Shaping a minibinder to a helix of an FkbM family methyltransferase

The site on this FkbM family methyltransferase from Campylobacterales is a long helix on which leucine, valine and methionine lie beside lysine and arginine, with a loop and a strand near one end. A binder has to cover the greasy surface while leaving nearby charges either paired or in water. All structures and outcomes here come from computational prediction, and none has been measured.

Target sequence: MGIISKEIDGNKEVRKILGIPLLTTHKKQIQNSIRKRYKLFGIPVYQRKKKKYSNESILLNMQEKVNRVEYLIDSLWLSNLQNETFCGQLGQDALAYSILHKKKRGFFVDIGAHDGVNINNSYLFERLGWNGFCVEANPKTFEELKKNRKCDTYNLAIFSKNIGTTTLVASDSECSVLDTLELNLTQHHKGRLDELGQTKTFSVQTATFNEVMQNYPNIFHIDFMTLDVEGGEMEVLKGIDFDKYSFSVMTIEHNYTESKEQIIDFLHTKGYRVLLQNAWDIMFVKSLYVEYKY

Starting binder, 89 residues: MSEQAKIHWDYAAVETMLEIVDDAKILAGDNPEEYDYLYDWLAWILSELTDDPEVQELVKKAKESKGEEKRKNLKEGLKIVRKSLKALL

This is the structural model for those sequences.
């Protein structure tokens, strides 16, 4: 913990040194088939064999990895200062802020915001003066969200389509509950609910992401989206018009491992690549190109 | 940040640092000292990630050497930390 504050000074010096040599190597040594290799960048390629890449491709990949390490160190430094500005328990808010080059004003979207302050990835950006909104389906938790946040808040279940008012099945045994519409219960979700024990049902209005965005007719770019709806993530994503709306950084919780690959594959088709992931979160950024499956 | 989340992020950082070491070896070709500045930077980060005396000794050896010897000592230290972090996951 005190170790990180010593690193701040040394890390700053190393960043200066590192930037110069890599840029020089980049300019002097890169030529020929980089454009042809561009399709191979940025995404662990489904169907791709383990192939030897050109030195230009390896250099660009190494530069991205260096940047990734710098983002991780920045986020650890920011988190360890115990600044009242940073409330994320997983450091995702600090990491996103670093990736966005500490942007002063942006637009955030928080779907599954819970109470809006505890273990929350978007509260930082509201306090920085960003615009945005939070969505929470559980009406009891929403009352805390509305109390705690100054941004727009919505008591909605975000889904792939608007099916009106419907029943949401939730567990009492955990803080974040499985956000599953009764009509869409899968065998996996039903087993998960049985394992969690006691359940409650709520009446909730459904909406798509696009419908909520109608309240923001001049916003087409979202700087940071955080999505945590306990297994409904794919349904939220399917309801987004990615031709109309674009994202800089998305962090998506994947507590259910089987949905992880589906989310990655879907967002790859929409032009987003995995930057970082851990056991329960994936962070996506805009890709330079889109690569399709067969 | 929770202790479990910190372990996951530290593991991601160490994995990425190992990939950088491997990429730098390929790019260096016949000039094993080409990326010594990069290895020094990674060794400094590694020394701040752990108090493990075995890793600290490897960092010291990496700092005091050049080229392939520097790379090997750094990579050894990174592997020790990766193994320790993986055991906590």
């Amino acid at each position: 913990m005190g170790i990180i504050s010593k690193e701040i000074d040394g890390n700053k010096e190393v960043r200066k040194i590192l930037g110069i040599p890599l840029l020089t190597t980049h300019k002097k040594q890169i030529q020929n088939s980089i454009r042809k290799r561009y399709k191979l960048f940025g995404i662990p390629v489904y169907q791709r064999k383990k192939k030897k890449y050109s030195n230009e491709s390896i250099l660009l990949n190494m530069q991205e990895k260096v940047n990734r390490v710098e983002y991780l160190i920045d986020s650890l430094w920011l988190s360890n200062l115990q600044n009242e500005t940073f409330c994320g328990q997983l450091g995702q808010d600090a990491l996103a802020y670093s990736i966005l080059h500490k942007k002063k004003r942006g637009f955030f979207v928080d779907i599954g915001a819970h109470d809006g302050v505890n273990i929350n990835n978007s509260y930082l950006f509201e306090r920085l003066g960003w615009n945005g909104f939070c969505v929470e389906a559980n009406p009891k938790t929403f009352e805390e969200l509305k109390k705690n946040r100054k941004c727009d808040t919505y008591n909605l279940a975000i889904f792939s389509k608007n099916i009106g008012t419907t029943t949401l099945v939730a567990s009492d045994s955990e803080c974040s509950v499985l956000d599953t519409l009764e009509l869409n219960l899968t065998q996996h979700h039903k087993g998960r609910l049985d394992e969690l024990g006691q359940t409650k049902t709520f009446s909730v209005q459904t909406a798509t992401f696009n419908e909520v965005m109608q309240n923001y007719p001049n916003i087409f770019h979202i700087d940071f989206m955080t999505l945590d709806v306990e297994g409904g993530e794919m349904e939220v994503l399917k309801g987004i018009d990615f031709d109309k709306y674009s994202f800089s950084v998305m962090t998506i919780e994947h507590n259910y491992t089987e949905s992880k690959e589906q989310i990655i594959d879907f967002l790859h088709t929409k032009g987003y690549r995995v930057l970082l992931q851990n056991a329960w979160d994936i962070m996506f950024v805009k890709s330079l190109y889109v690569e399709y499956k067969y | 940040m929770s202790e479990q989340a910190k372990i996951h992020w530290d593991y991601a950082a160490v994995e990425t640092m190992l990939e950088i070491v491997d990429d730098a070896k390929i790019l260096a070709g016949d000039n094993p000292e080409e990326y010594d500045y990069l290895y020094d930077w990674l060794a400094w980060i590694l020394s701040e990630l752990t108090d493990d005396p075995e890793v600290q000794e490897l960092v010291k050896k990496a700092k005091e050497s050049k080229g392939e010897e520097k790379r090997k000592n750094l990579k050894e230290g990174l592997k020790i930390v990766r193994k320790s972090l993986k055991a906590l996951l």

The binder lays its first helix along the site, from Trp9 against target Leu72 to Leu27 against target Ile58 and Leu59. In between, binder Glu19 and Asp23 form salt bridges with target Lys65. The second helix runs alongside, meeting target Met62, Val66, Val69 and Ile73. This design is the current lead until a mutant outranks it.

Asp10→Ile + Tyr35→Glu ranks about the same as the start and is not kept. In the first helix, Asp10 only grazes target Leu76, whereas isoleucine rests against both Leu76 and target Ile4. In the second, glutamate gives up the tyrosine's contact with target Met62. The binder also shifts. A hydrophobic gain may offset a loss, or neither mutation may matter much.

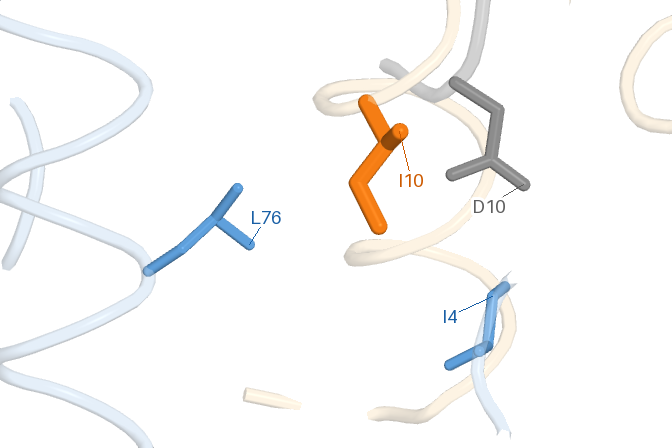
Asp10→Ile near target Ile4 and Leu76, with the old side chain gray, the new one orange and target residues blue. The close-ups each come from a single predicted structure, whose polar contacts are dashed; some don't hold up in repeat predictions, and the text doesn't count them.

Leu38→Val leaves the ranking essentially unchanged, so leucine stays. From the second helix it reaches target Met62, a contact the shorter valine cannot hold as the binder resettles. That contact seems dispensable, perhaps because binder Ile20 and Leu27 also cover the methionine.

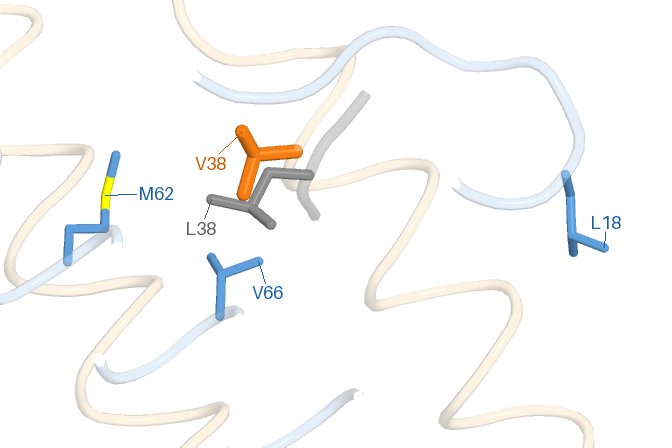
Leu38→Val, with target Leu18, Met62 and Val66.

Asp23→Arg ranks worse and is dropped. The aspartate, on the first helix, lies against target Ile58 and Met62 and pairs with Lys65. The mutant cannot be placed reliably on the target, so its contacts are unknown. Trading a salt bridge for a like charge beside the lysine is a plausible cause.

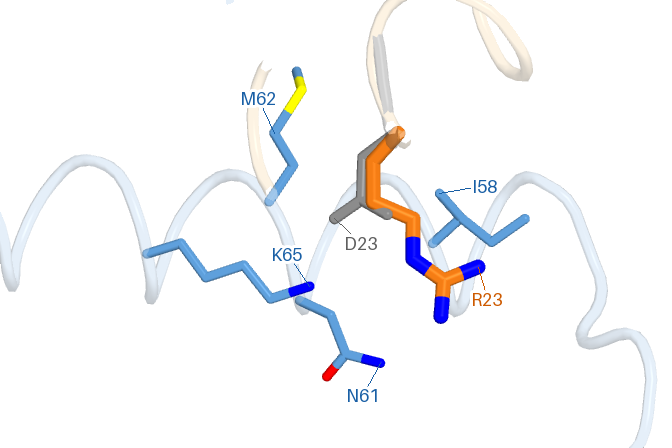
Asp23→Arg laid onto the earlier pose, with target Ile58, Asn61, Met62 and Lys65.

Asp10→Ser ranks better and becomes the current lead. Serine, like aspartate, merely brushes target Leu76. Elsewhere, binder Trp9 picks up target Asn278 and binder Trp44 picks up target Gly19, while binder Met1 leaves Leu76. The local contacts do not explain the gain, though a small neutral residue may sit more easily than a carboxylate at this hydrophobic edge.

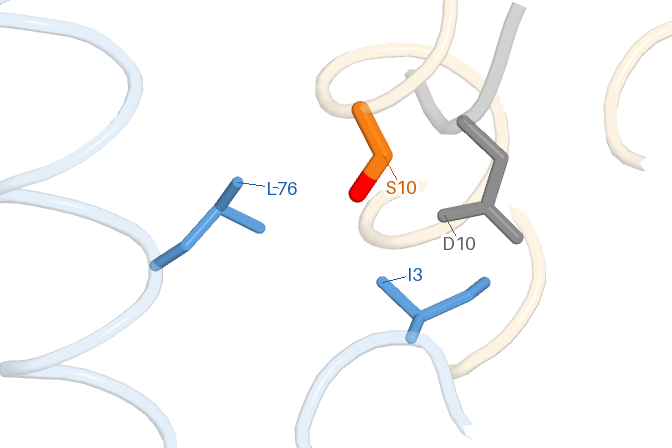
Asp10→Ser beside target Ile3 and Leu76.

Trp44→Asp ranks level with the current lead and is set aside. The tryptophan, on the second helix, spreads over target Gly19, Leu22 and Trp77, and aspartate keeps only Leu22. Losing so much aromatic surface without penalty suggests that this patch contributes little.

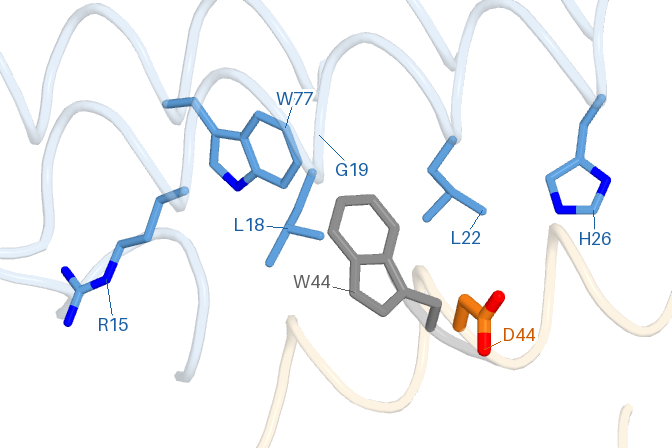
Trp44→Asp, with target residues including Gly19, Leu22 and Trp77.

Tyr37→Ser + Trp44→Leu makes no real difference to the ranking, and neither is retained. Tyr37, also on the second helix, hydrogen-bonds to the backbone of target Gln29 and leans on Gln29 and Ile30. Serine holds no lasting contact, and neither does the leucine replacing Trp44. Both aromatic rings appear expendable.

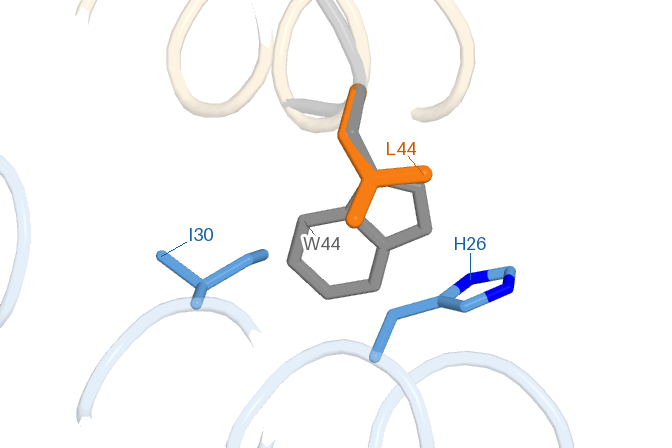
Trp44→Leu near target His26 and Ile30, with the old binder laid onto the new pose.

Trp41→Ser ranks better, joining Ser10 in the current lead. This second-helix tryptophan touches target Leu23, His26, Val66, Val69 and Glu70. With serine the binder moves, and the residue meets only target Ile43. Lost contacts hardly explain an improvement, but the bulky indole may have been holding the binder in a less favorable position.

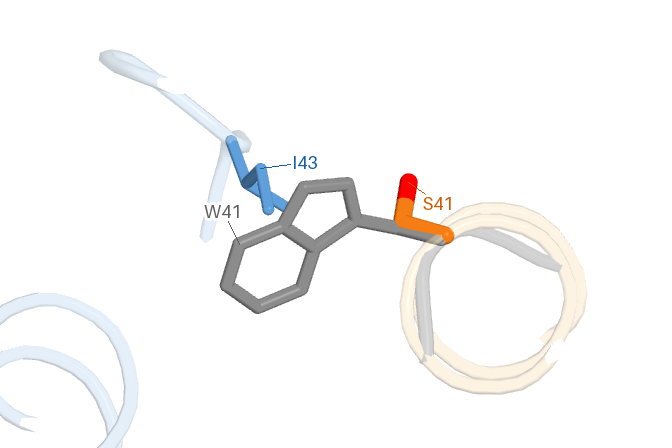
Trp41→Ser near target Ile43, with the old binder laid onto the new pose.

Trp9→Leu + Glu33→Gln ranks better, and both mutations are carried forward. In the first helix, Trp9 contacts target Leu72, Leu95, Leu276 and Gln277 and hydrogen-bonds to the backbone of Leu90. Leucine gives up that bond and settles against target Leu72, Leu76 and Gly91. As the binder shifts, its Ala12 reaches target Leu72 and Leu276, and its His8 moves from target Asn278 to Leu90. The smaller aliphatic side chain may let the helix seat more closely. Binder residue 33, in a loop, has no stable target contact in either form, so position 9 is the likelier cause, although the two are not tested apart.

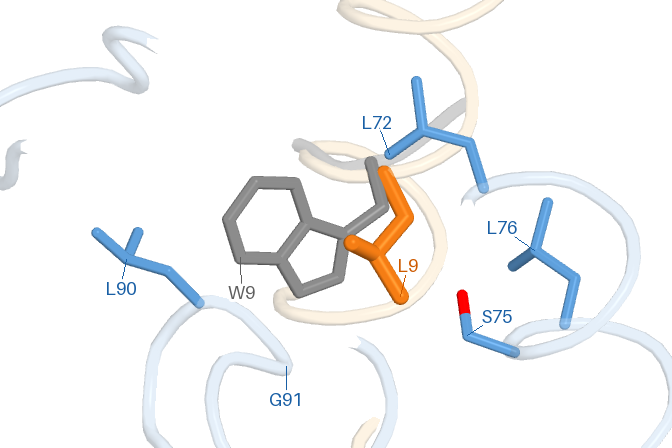
Trp9→Leu among target Leu72, Ser75, Leu76, Leu90 and Gly91, with the old binder laid onto the new pose.

With Ile45→Trp the ranking holds steady, and isoleucine remains. From the second helix it touches target Ile73. Tryptophan keeps that contact and adds target Leu23 and Val69. There is evidently room for a large ring, but the extra coverage brings no predicted advantage.

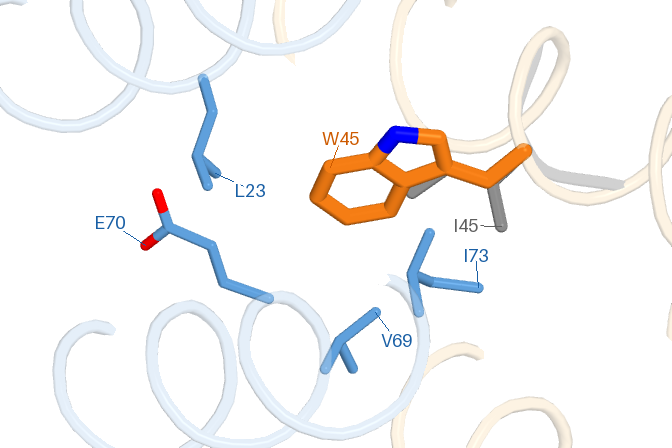
Ile45→Trp with target Leu23, Val69, Glu70 and Ile73, overlaid in the new pose.

Gln4→Ala + Glu48→Asp ranks on a par with the current lead and is not adopted. Residue 4, early in the first helix, skims target Gln89 either way. Residue 48, in the second, trades glancing contact with target Gly2 and Ile3 for an equally faint one with Arg15 as the pose changes. Both positions seem too peripheral to matter much.

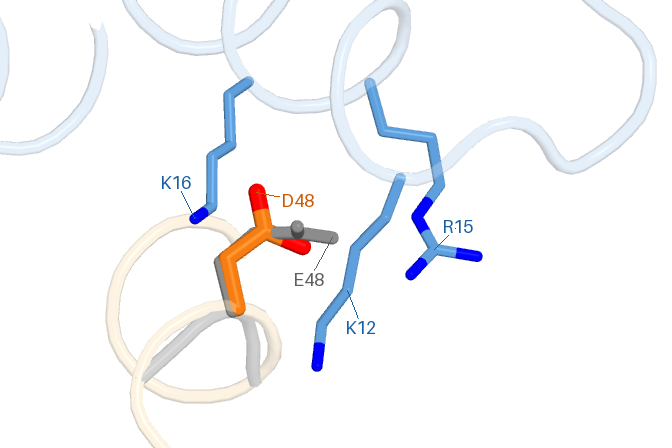
Glu48→Asp with target Lys12, Arg15 and Lys16, overlaid in the new pose.

Glu19→Phe ranks neither better nor worse, so glutamate stays. Phenylalanine still lies against target Lys65 from the first helix but cannot form the salt bridge. Either that ion pair is worth little, or a ring along the lysine's hydrocarbon stem makes up for it.

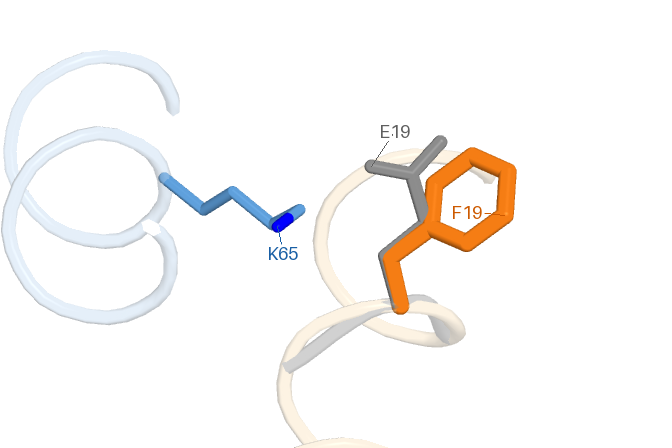
Glu19→Phe beside target Lys65, overlaid in the new pose.

Met17→Arg + Glu34→Asp ranks far worse and is discarded. Met17, midway along the first helix, rests on target Val69. Arginine still reaches the valine, but the binder shifts, its Glu19 loses the bridge to target Lys65, and its Ile20 and Tyr35 both come off target Met62. Residue 34, in the second helix, has no persistent target contact before or after. Forcing a charge into the hydrophobic seam is the probable cause, though the pair does not isolate it.

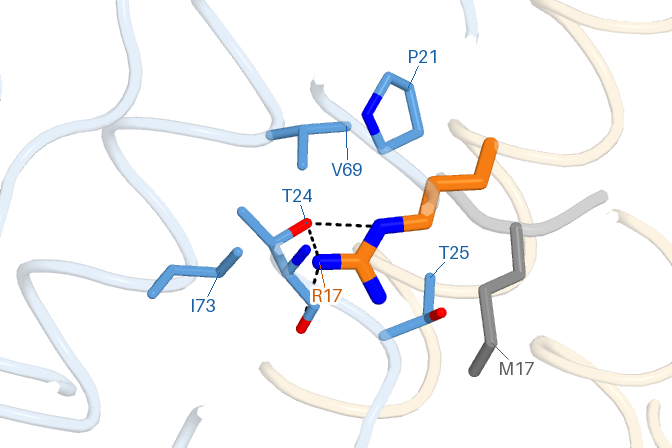
Met17→Arg with target Pro21, Thr24, Thr25, Val69 and Ile73, overlaid in the new pose.

Leu9→Gln + Asp23→Leu ranks worse, and the current lead stands. Glutamine keeps target Leu72 and Leu76, loses Gly91, and hydrogen-bonds to Ser75 and the backbone of Leu90. The binder moves, lifting its Ala12 from target Leu72 and Leu276. Leucine at 23 contacts target Asn61, Met62 and Lys65 but forfeits Ile58 and the salt bridge. The cost could come from a polar amide among leucines, from the missing ion pair, as suspected for Asp23→Arg, or from both.

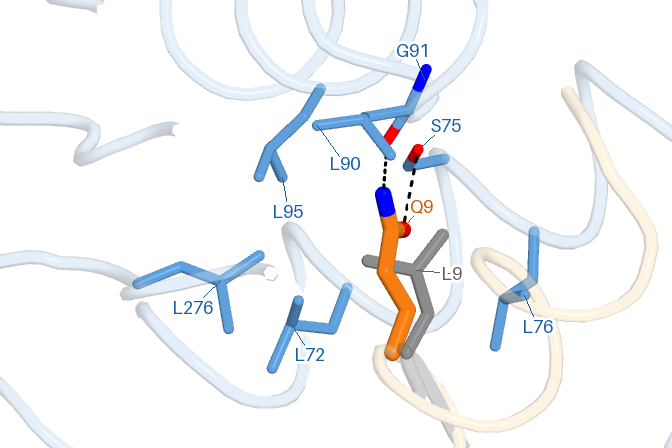
Leu9→Gln with target residues including Leu72, Ser75, Leu76 and Leu90, overlaid in the new pose.

Ser10→Ala ranks much the same, and serine is retained. Serine lightly touches target Ile3 and Leu76, and alanine just Leu76. The hydroxyl thus seems unnecessary, which fits the idea that being small and uncharged is what counts here.

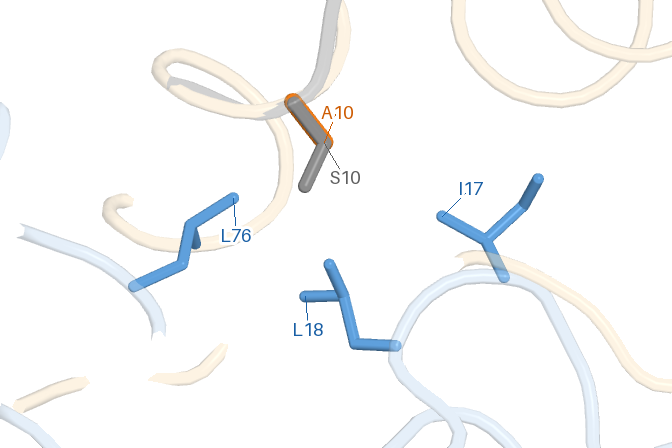
Ser10→Ala with target Ile17, Leu18 and Leu76, overlaid in the new pose.

The best design overall carries Trp9→Leu + Asp10→Ser + Glu33→Gln + Trp41→Ser. It ranks far better than the start, and its interface is predicted with confidence.

Final sequence: MSEQAKIHLSYAAVETMLEIVDDAKILAGDNPQEYDYLYDSLAWILSELTDDPEVQELVKKAKESKGEEKRKNLKEGLKIVRKSLKALL

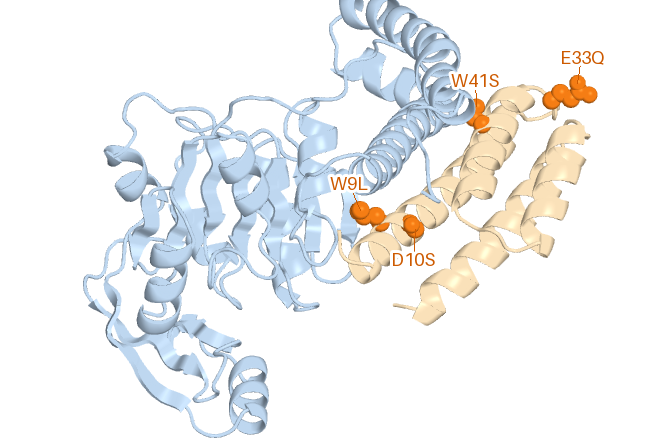
The whole final complex, with the target pale blue, the binder pale orange and side chains that differ from the start as orange spheres.

The predictions favor a binder whose first helix presents a mostly nonpolar stripe of moderate bulk. Binder Leu9, Ala12 and Ala13 gather around target Leu72, binder Thr16 and Met17 cover target Val69, and binder Ile20 and Leu27 flank target Met62. Of these, only positions 9 and 17 are varied, always alongside another mutation, and the results point to leucine at 9 and an uncharged, hydrophobic residue at 17. An acid at binder position 23, paired with target Lys65, appears worth keeping, whereas the one at 19 is replaceable. Position 10 does best small and neutral, and position 41 prefers serine to tryptophan.

The things to avoid, by the same predictions, are a positive charge at 23 and probably a charge at 17. Large aromatics at 37, 44 and 45 add contacts without improving the rank, so this target seems to reward a well-seated first helix more than extra bulk on the second.